The site on tRNA (pseudouridine(54)-N(1))-methyltransferase posed the problem of gripping a surface built almost entirely from loops. Glycine- and proline-rich stretches offered exposed backbone, while leucines lay among histidines and charged residues, so a binder faced nonpolar patches and polar groups side by side.

Target sequence: MSMILTLIWGENLQRRFAIIGHLAPSSGKLNLNDLAGGAGRMDVLVRAVNAALFVSHGIRRDTHVTLLLCGGPGPDRRIWFNGETLAGVRPDERSIAGQIKAILKRPVPPIGTFDEVTQGIFDTGGGLAETLSEWDREGVQLHVLDADGKALDSVVESERIGFLLSDHLPFTETEIQMTAELPRVSLGADWLQGHACVTIVHHGLDSR

Starting nanobody (VHH): EVQLVESGGGLVQAGGSLRLSCVASGISLKDSPTAWYRQPPGNERDWVATILREYTEYADSVKGRFTVSRDNAKNTLYLQMNSLEPEDTATYYCWDKLAQIWGQGTLVTVSS

The two are predicted to dock like this:
Amino acid sequence: MSMILTLIWGENLQRRFAIIGHLAPSSGKLNLNDLAGGAGRMDVLVRAVNAALFVSHGIRRDTHVTLLLCGGPGPDRRIWFNGETLAGVRPDERSIAGQIKAILKRPVPPIGTFDEVTQGIFDTGGGLAETLSEWDREGVQLHVLDADGKALDSVVESERIGFLLSDHLPFTETEIQMTAELPRVSLGADWLQGHACVTIVHHGLDSR
Amino acid sequence: EVQLVESGGGLVQAGGSLRLSCVASGISLKDSPTAWYRQPPGNERDWVATILREYTEYADSVKGRFTVSRDNAKNTLYLQMNSLEPEDTATYYCWDKLAQIWGQGTLVTVSS
């Protein structure tokens, strides 16, 4: 099995986060001074990246974050931050948003083409459907964050464990239908911001 | 043929109001993310507002002054623009995500 071959020289455990930015731009201009109130709530996504990848002593090398940028104009885009190889990005929201800004000026790559734009940061086309298909083939055990789901402590950690988050908006009916067969995980009854969700997941898994 | 047609642009004095329409044919706007953009003279196209079902989002520069809405029976997207400023001068375009199409634009000129 390819996962076993990936582990030939040691354990290669991964935590993956996919975050849907329903209105976040997939191309064009990004104004760094308008992140919090305008830019399709790109600030939600940037904070989640920061919480997922950076700790006081460095970068979580087992963690990947994929931002699904669905706001247009043009086709959906994904930006993948690979914590295993990430370098040259400061652990602050403006530095992360600056990387995204530069990427949005580029044409959206074809689906299935992963362009490394900076060490550990990849640009590709596609959205949720492509992510679900790709991660299934890679053996990722994907869970959908949902207030009505099972408690986080019931989740069995696996070699590649994944979590799907929404931005400040609920999942759409189409997104719910696309993910209907995936397990749901709750972090509590309250609607939490994405970066808080990421922190809670990490803490829950770290405390095992 | 899928088409978006904007209308309602024109010349208006600062402080005035204008309502833009975007009529869709060949596609239903009901469940599609649909947005307004504007392109000021000599500048890039800027995002203005998006509607997705009952959810709306606005650029900071227009919050509190502009309202996006949709009439599903008329298959029409609206932009109500109040308290217009000269900086709002632009060609306004609607864009539909599911169809991946733009309208042809309607010019708004705000005089000081």

Residues are numbered sequentially along each chain, not by an antibody scheme. Every structure, and every gain, loss or lack of change described here, was estimated by computation and not measured. Each variant was made from, and compared with, the incumbent, the best design up to that point.

## Variant 1: Ala59Gly and Trp95Val

The binder's Ala59, in CDR2, only grazed the target's Asp34 and Gly38, whereas Trp95, in CDR3, lay against the target loop from Gly71 to Gly74. Mutating them to glycine and valine was computed to be strongly unfavorable. No reliable binding pose emerged. Valine probably could not cover the backbone as the flat indole had, although added flexibility from Gly59 may also have contributed.

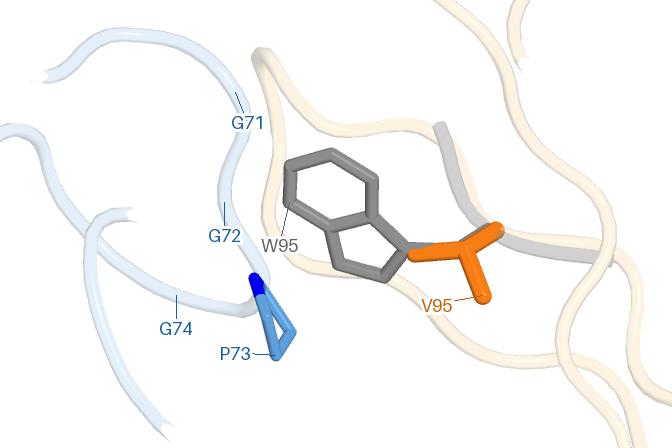
Trp95Val is overlaid on the incumbent's pose beside target Gly71 to Gly74, with the old side chain gray, the new one orange and target residues blue. These views use one predicted model apiece and draw its polar contacts as dashes; the text counts only contacts that most of the models share.

## Variant 2: Glu57Phe

Phenylalanine replaced Glu57, a CDR2 residue that packed against the target's Leu23 and hydrogen-bonded to its His168. Predicted affinity fell sharply, and the complex could not be modelled with confidence. A phenyl ring offers nonpolar contact but no comparable hydrogen bond, so the lost polar link, the extra bulk or both were plausible causes.

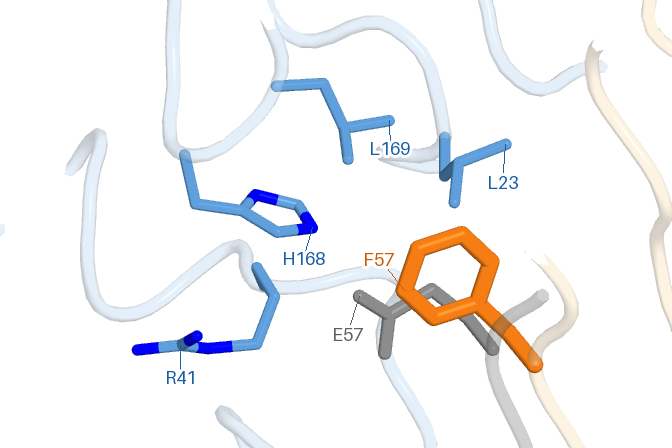
Glu57Phe is shown with target Leu23, Arg41, His168 and Leu169.

## Variant 3: Arg53Tyr

Arg53 in CDR2, which brushed the target's Thr172 and Glu173, was changed to tyrosine. The mutation was predicted to be neutral, and the incumbent stayed. Tyr53 packed on Thr172, and the binder's Glu44 and Leu52 picked up contacts with target Lys29 and His22, respectively, while Trp95 lost touch with Gly74. These shifts may have cancelled out or mattered little.

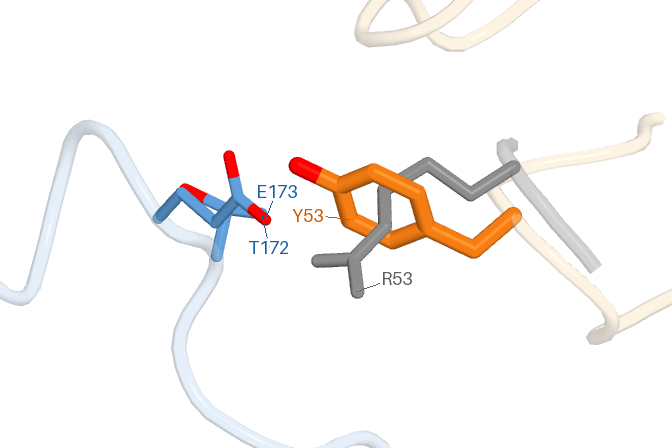
Arg53Tyr is shown beside target Thr172 and Glu173.

## Variant 4: Ala59Ile and Trp95Phe

Isoleucine replaced Ala59, at the fringe of target Asp34 and Gly38, and phenylalanine replaced Trp95 over the Gly71 to Gly74 loop. The predicted effect was strongly negative, with no dependable pose. The smaller ring may have covered too little of the loop, or isoleucine may have crowded its surroundings. Because both positions again changed together, neither could be singled out.

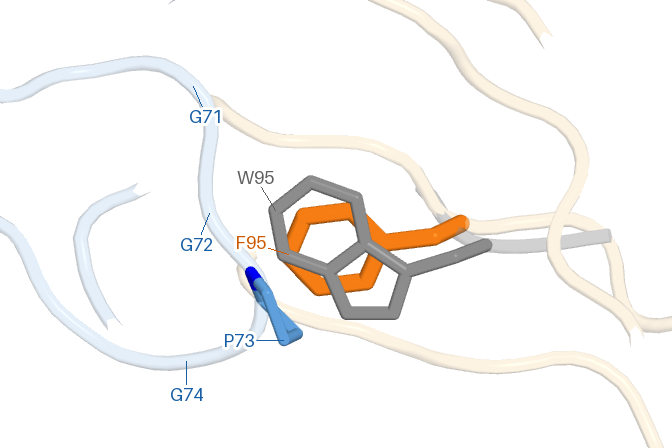
Trp95Phe is shown against target Gly71, Gly72, Pro73 and Gly74.

## Variant 5: Glu57Gln

This mutation exchanged the carboxylate of the binder's Glu57, the hydrogen-bond partner of target His168, for an amide of similar size. It was expected to hurt binding, though less severely than phenylalanine. Gln57 still packed on Leu23 and also contacted the target's Arg41, but the bond to His168 was gone. Matching the shape of glutamate thus appeared sufficient to keep a pose, while the charge, near a histidine and an arginine, probably added something further.

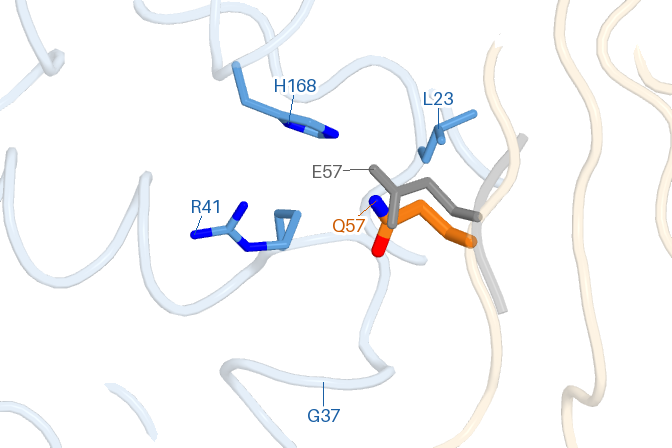
Glu57Gln is shown among target Leu23, Gly37, Arg41 and His168.

## Variant 6: Lys97Trp

Tryptophan was substituted for Lys97 in CDR3. The lysine had packed on the target's Cys70, hydrogen-bonded to its backbone and formed a salt bridge with Asp76. The change was predicted to be highly deleterious and left the binder without a credible pose. A rigid, uncharged indole cannot form that salt bridge, and it probably fitted poorly where a slender chain had reached both partners.

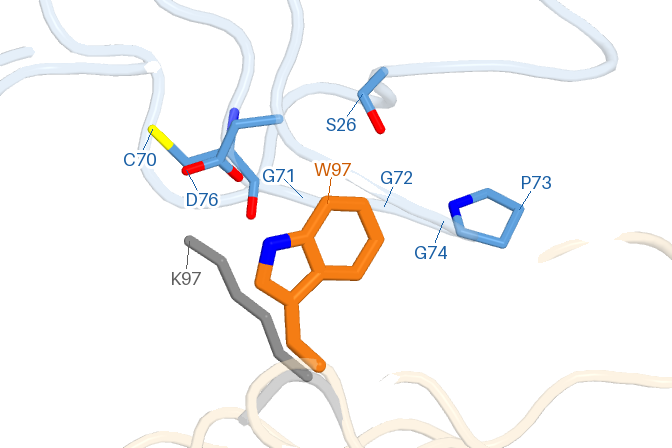
Lys97Trp is overlaid on the incumbent's pose near target Ser26, Cys70 to Gly74 and Asp76.

## Variant 7: Leu52Asn

Leu52 in CDR2, which rested against the target's Leu23, became asparagine. The computed effect was very unfavorable, and no trustworthy complex was obtained. Asparagine is branched much like leucine but is polar, so the result suggested that this spot needed a hydrophobic partner. Burying an amide against leucine would cost hydration with little in return.

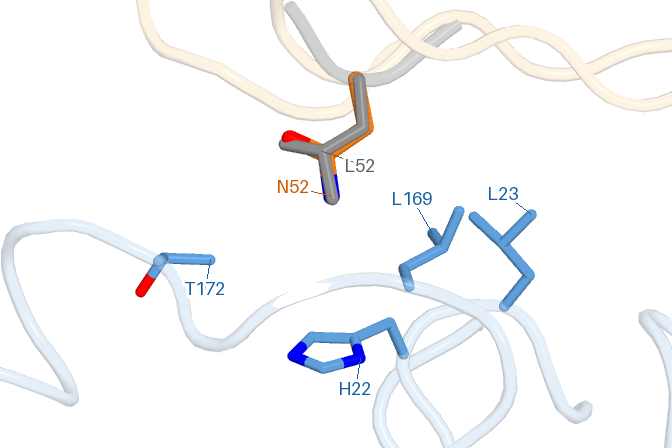
Leu52Asn is shown with target His22, Leu23, Leu169 and Thr172.

## Variant 8: Glu57Ala

The binder's Glu57 was trimmed to alanine, removing most of the side chain that met target Leu23 and His168. Predicted affinity fell steeply, and the pose became uncertain. Since alanine adds no bulk, crowding could not be the whole explanation at this position; the contacts of the glutamate itself seemed to matter.

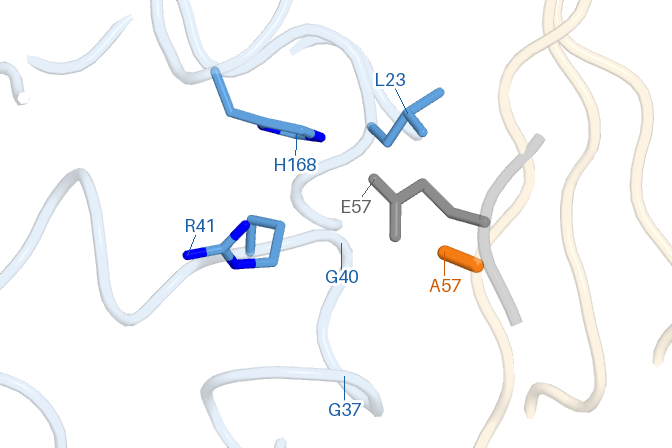
Glu57Ala is shown with target Leu23, Gly37, Gly40, Arg41 and His168.

## Variant 9: Glu57Ile

Isoleucine took the place of Glu57, between the target's Leu23 and His168. This mutation was expected to hurt badly, and it yielded no convincing pose. An aliphatic chain might have suited Leu23, but it apparently could not substitute for a polar tip directed toward the histidine.

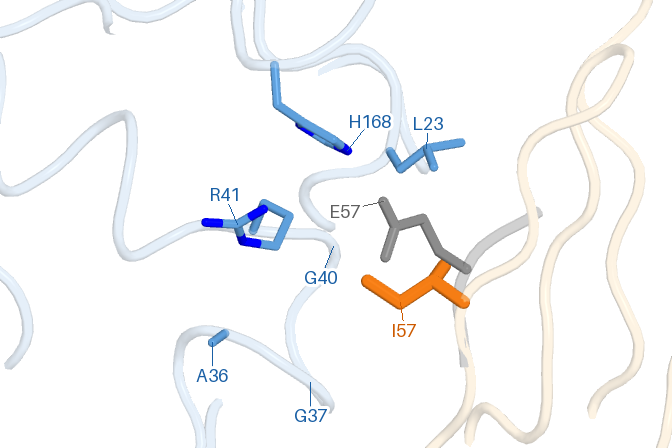
Glu57Ile is shown with target Leu23, Ala36, Gly37, Gly40, Arg41 and His168.

## Variant 10: Tyr55Asp and Glu57Asp

Aspartate replaced both Tyr55, a CDR2 residue lying on the target's Leu169 and Pro170, and Glu57, the partner of Leu23 and His168. The pair was predicted to be strongly deleterious, and no placement of the binder was reliable. Asp55 would bring charge to a nonpolar patch, while Asp57, shorter by a methylene, might not reach the histidine. Either could account for the result.

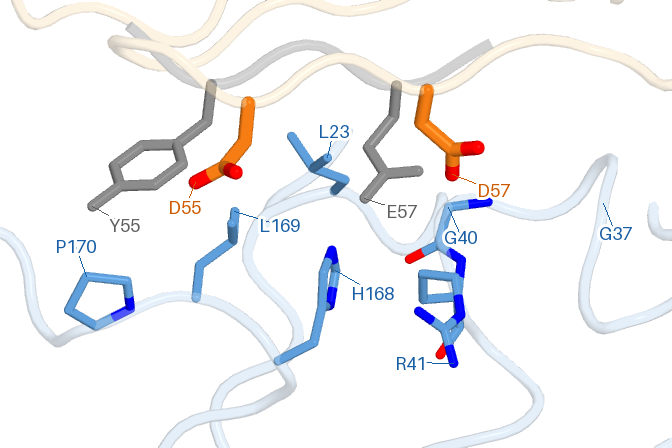
Tyr55Asp and Glu57Asp are shown with target Leu23, Gly37, Gly40, Arg41, His168, Leu169 and Pro170.

## Variant 11: Tyr55Leu

Here the binder's Tyr55 alone was mutated, putting leucine where the ring had covered target Leu169 and Pro170. The predicted effect was negative. Leu55 kept both contacts; elsewhere, the binder's Asp60 gained a backbone-to-backbone hydrogen bond with target Gly37, and Trp95 lost its contact with Gly74. Aromatic faces pack well on proline rings, which may explain why hydrophobicity alone did not match tyrosine.

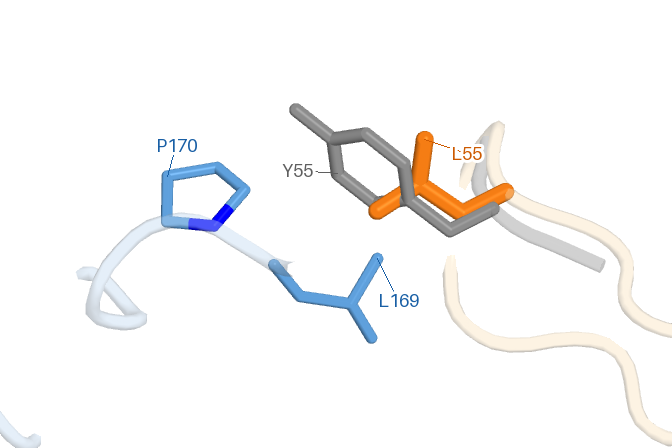
Tyr55Leu is shown against target Leu169 and Pro170.

## Variant 12: Glu57Lys

Lysine reversed the charge of the binder's Glu57, which packed on target Leu23 and bonded to His168. The reversal was computed to be highly unfavorable, with no well-supported pose. A positive group near His168 and Arg41 was probably a poor match, consistent with a preference for an acidic side chain of glutamate's length.

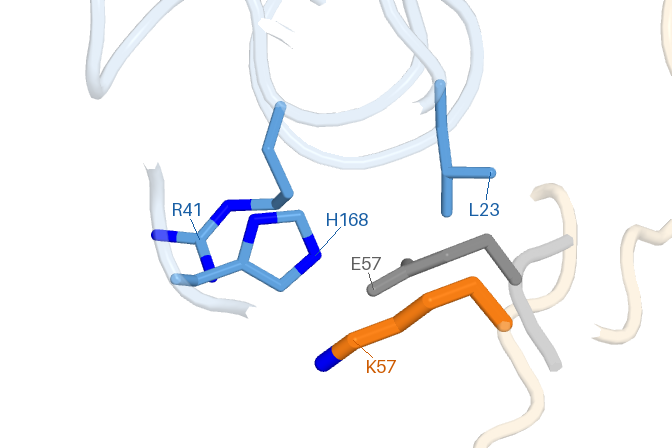
Glu57Lys is shown near target Leu23, Arg41 and His168.

## Variant 13: Arg53Gln

Glutamine replaced the binder's Arg53, in marginal contact with target Thr172 and Glu173. Predicted affinity rose, and this variant became the incumbent. Gln53 made no persistent contact with the target, so the contacts did not explain the gain. Nor was removal of the positive charge a sufficient explanation, since tyrosine had also removed it and was predicted to be neutral.

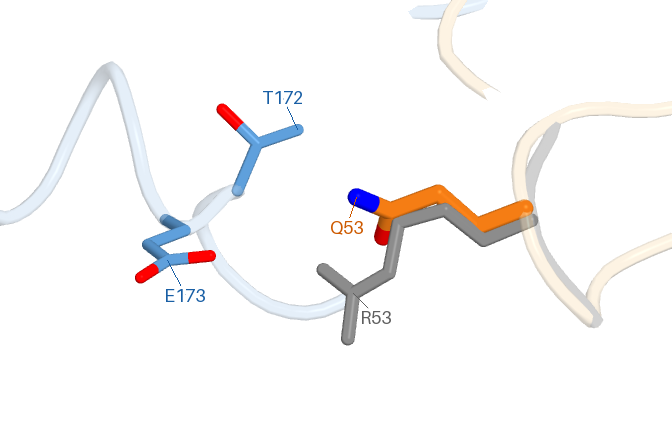
Arg53Gln is shown beside target Thr172 and Glu173.

## Variant 14: Thr50Ser and Leu98Glu

With Gln53 carried forward, serine replaced Thr50 in CDR2, which packed on target Leu23, and glutamate replaced Leu98 in CDR3, which had no lasting target contact. The combination was predicted to be beneficial, and both mutations entered the incumbent. Ser50 still packed on Leu23, and Glu98 likewise made no steady contact. Losing a methyl group may have eased the fit, or a polar residue may have suited position 98, but the contacts showed no clear cause and neither mutation was tested alone.

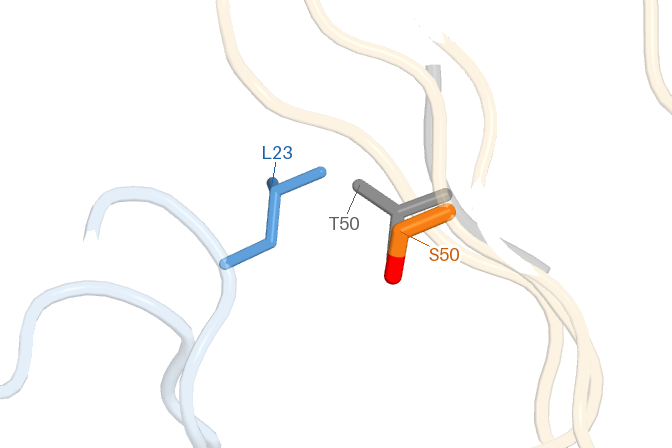
Thr50Ser is shown next to target Leu23.

## Variant 15: Tyr58Leu

In the design carrying Ser50, Gln53 and Glu98, leucine replaced Tyr58, a CDR2 residue that skimmed the target's Gly37 and Gly38. The mutation was expected to help, and it was retained. Leu58 touched Gly37 only lightly, while the binder's Asp60 formed a backbone-to-backbone hydrogen bond with that glycine. The smaller side chain may have let the backbones approach. However, the same bond had appeared with Tyr55Leu, so it did not guarantee a predicted gain.

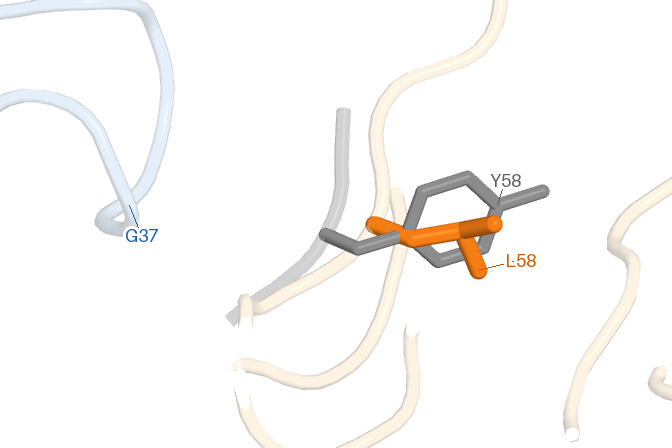
Tyr58Leu is shown next to target Gly37.

## The final design and the preferences of the site

The best design carried Thr50Ser, Arg53Gln, Tyr58Leu and Leu98Glu. Its predicted binding was far better than that of the starting nanobody, and its interface was modelled with confidence.

Final sequence: EVQLVESGGGLVQAGGSLRLSCVASGISLKDSPTAWYRQPPGNERDWVASILQEYTELADSVKGRFTVSRDNAKNTLYLQMNSLEPEDTATYYCWDKEAQIWGQGTLVTVSS

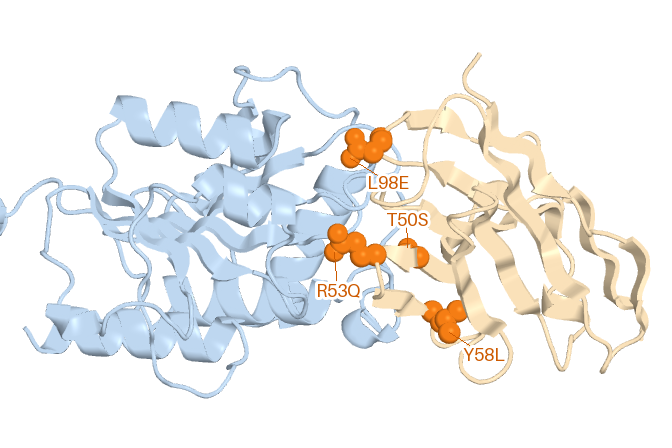
The whole final complex is shown with the target pale blue, the binder pale orange and the side chains that differ from the start as orange spheres.

In CDR2, the predictions favored hydrophobic Leu52 against target His22 and Leu23, and aromatic Tyr55 on Leu169 and Pro170. They favored Glu57 over every replacement tried; in the final model it packed on Leu23 and hydrogen-bonded to both His168 and the Gly40 backbone. In CDR3, they favored a long, cationic Lys97 reaching target Cys70 and Asp76. They were also consistent with keeping the broad ring of Trp95 over Gly71 to Pro73, although it was never mutated alone.

Untested binder residues supported this core. Tyr37 and Trp102 packed on target Pro73, Trp47 covered Gly38 and Ala39, Asp46 formed a salt bridge with Lys29, and Gln100 hydrogen-bonded to the Gly74 backbone.

The predicted gains came from smaller or more polar side chains at the margins: Gln53, Leu58, and Ser50 together with Glu98. The predictions argued against a polar residue at binder position 52, loss of the ring at 55, neutralizing or reversing the charge at 57, and a bulky aromatic in place of Lys97.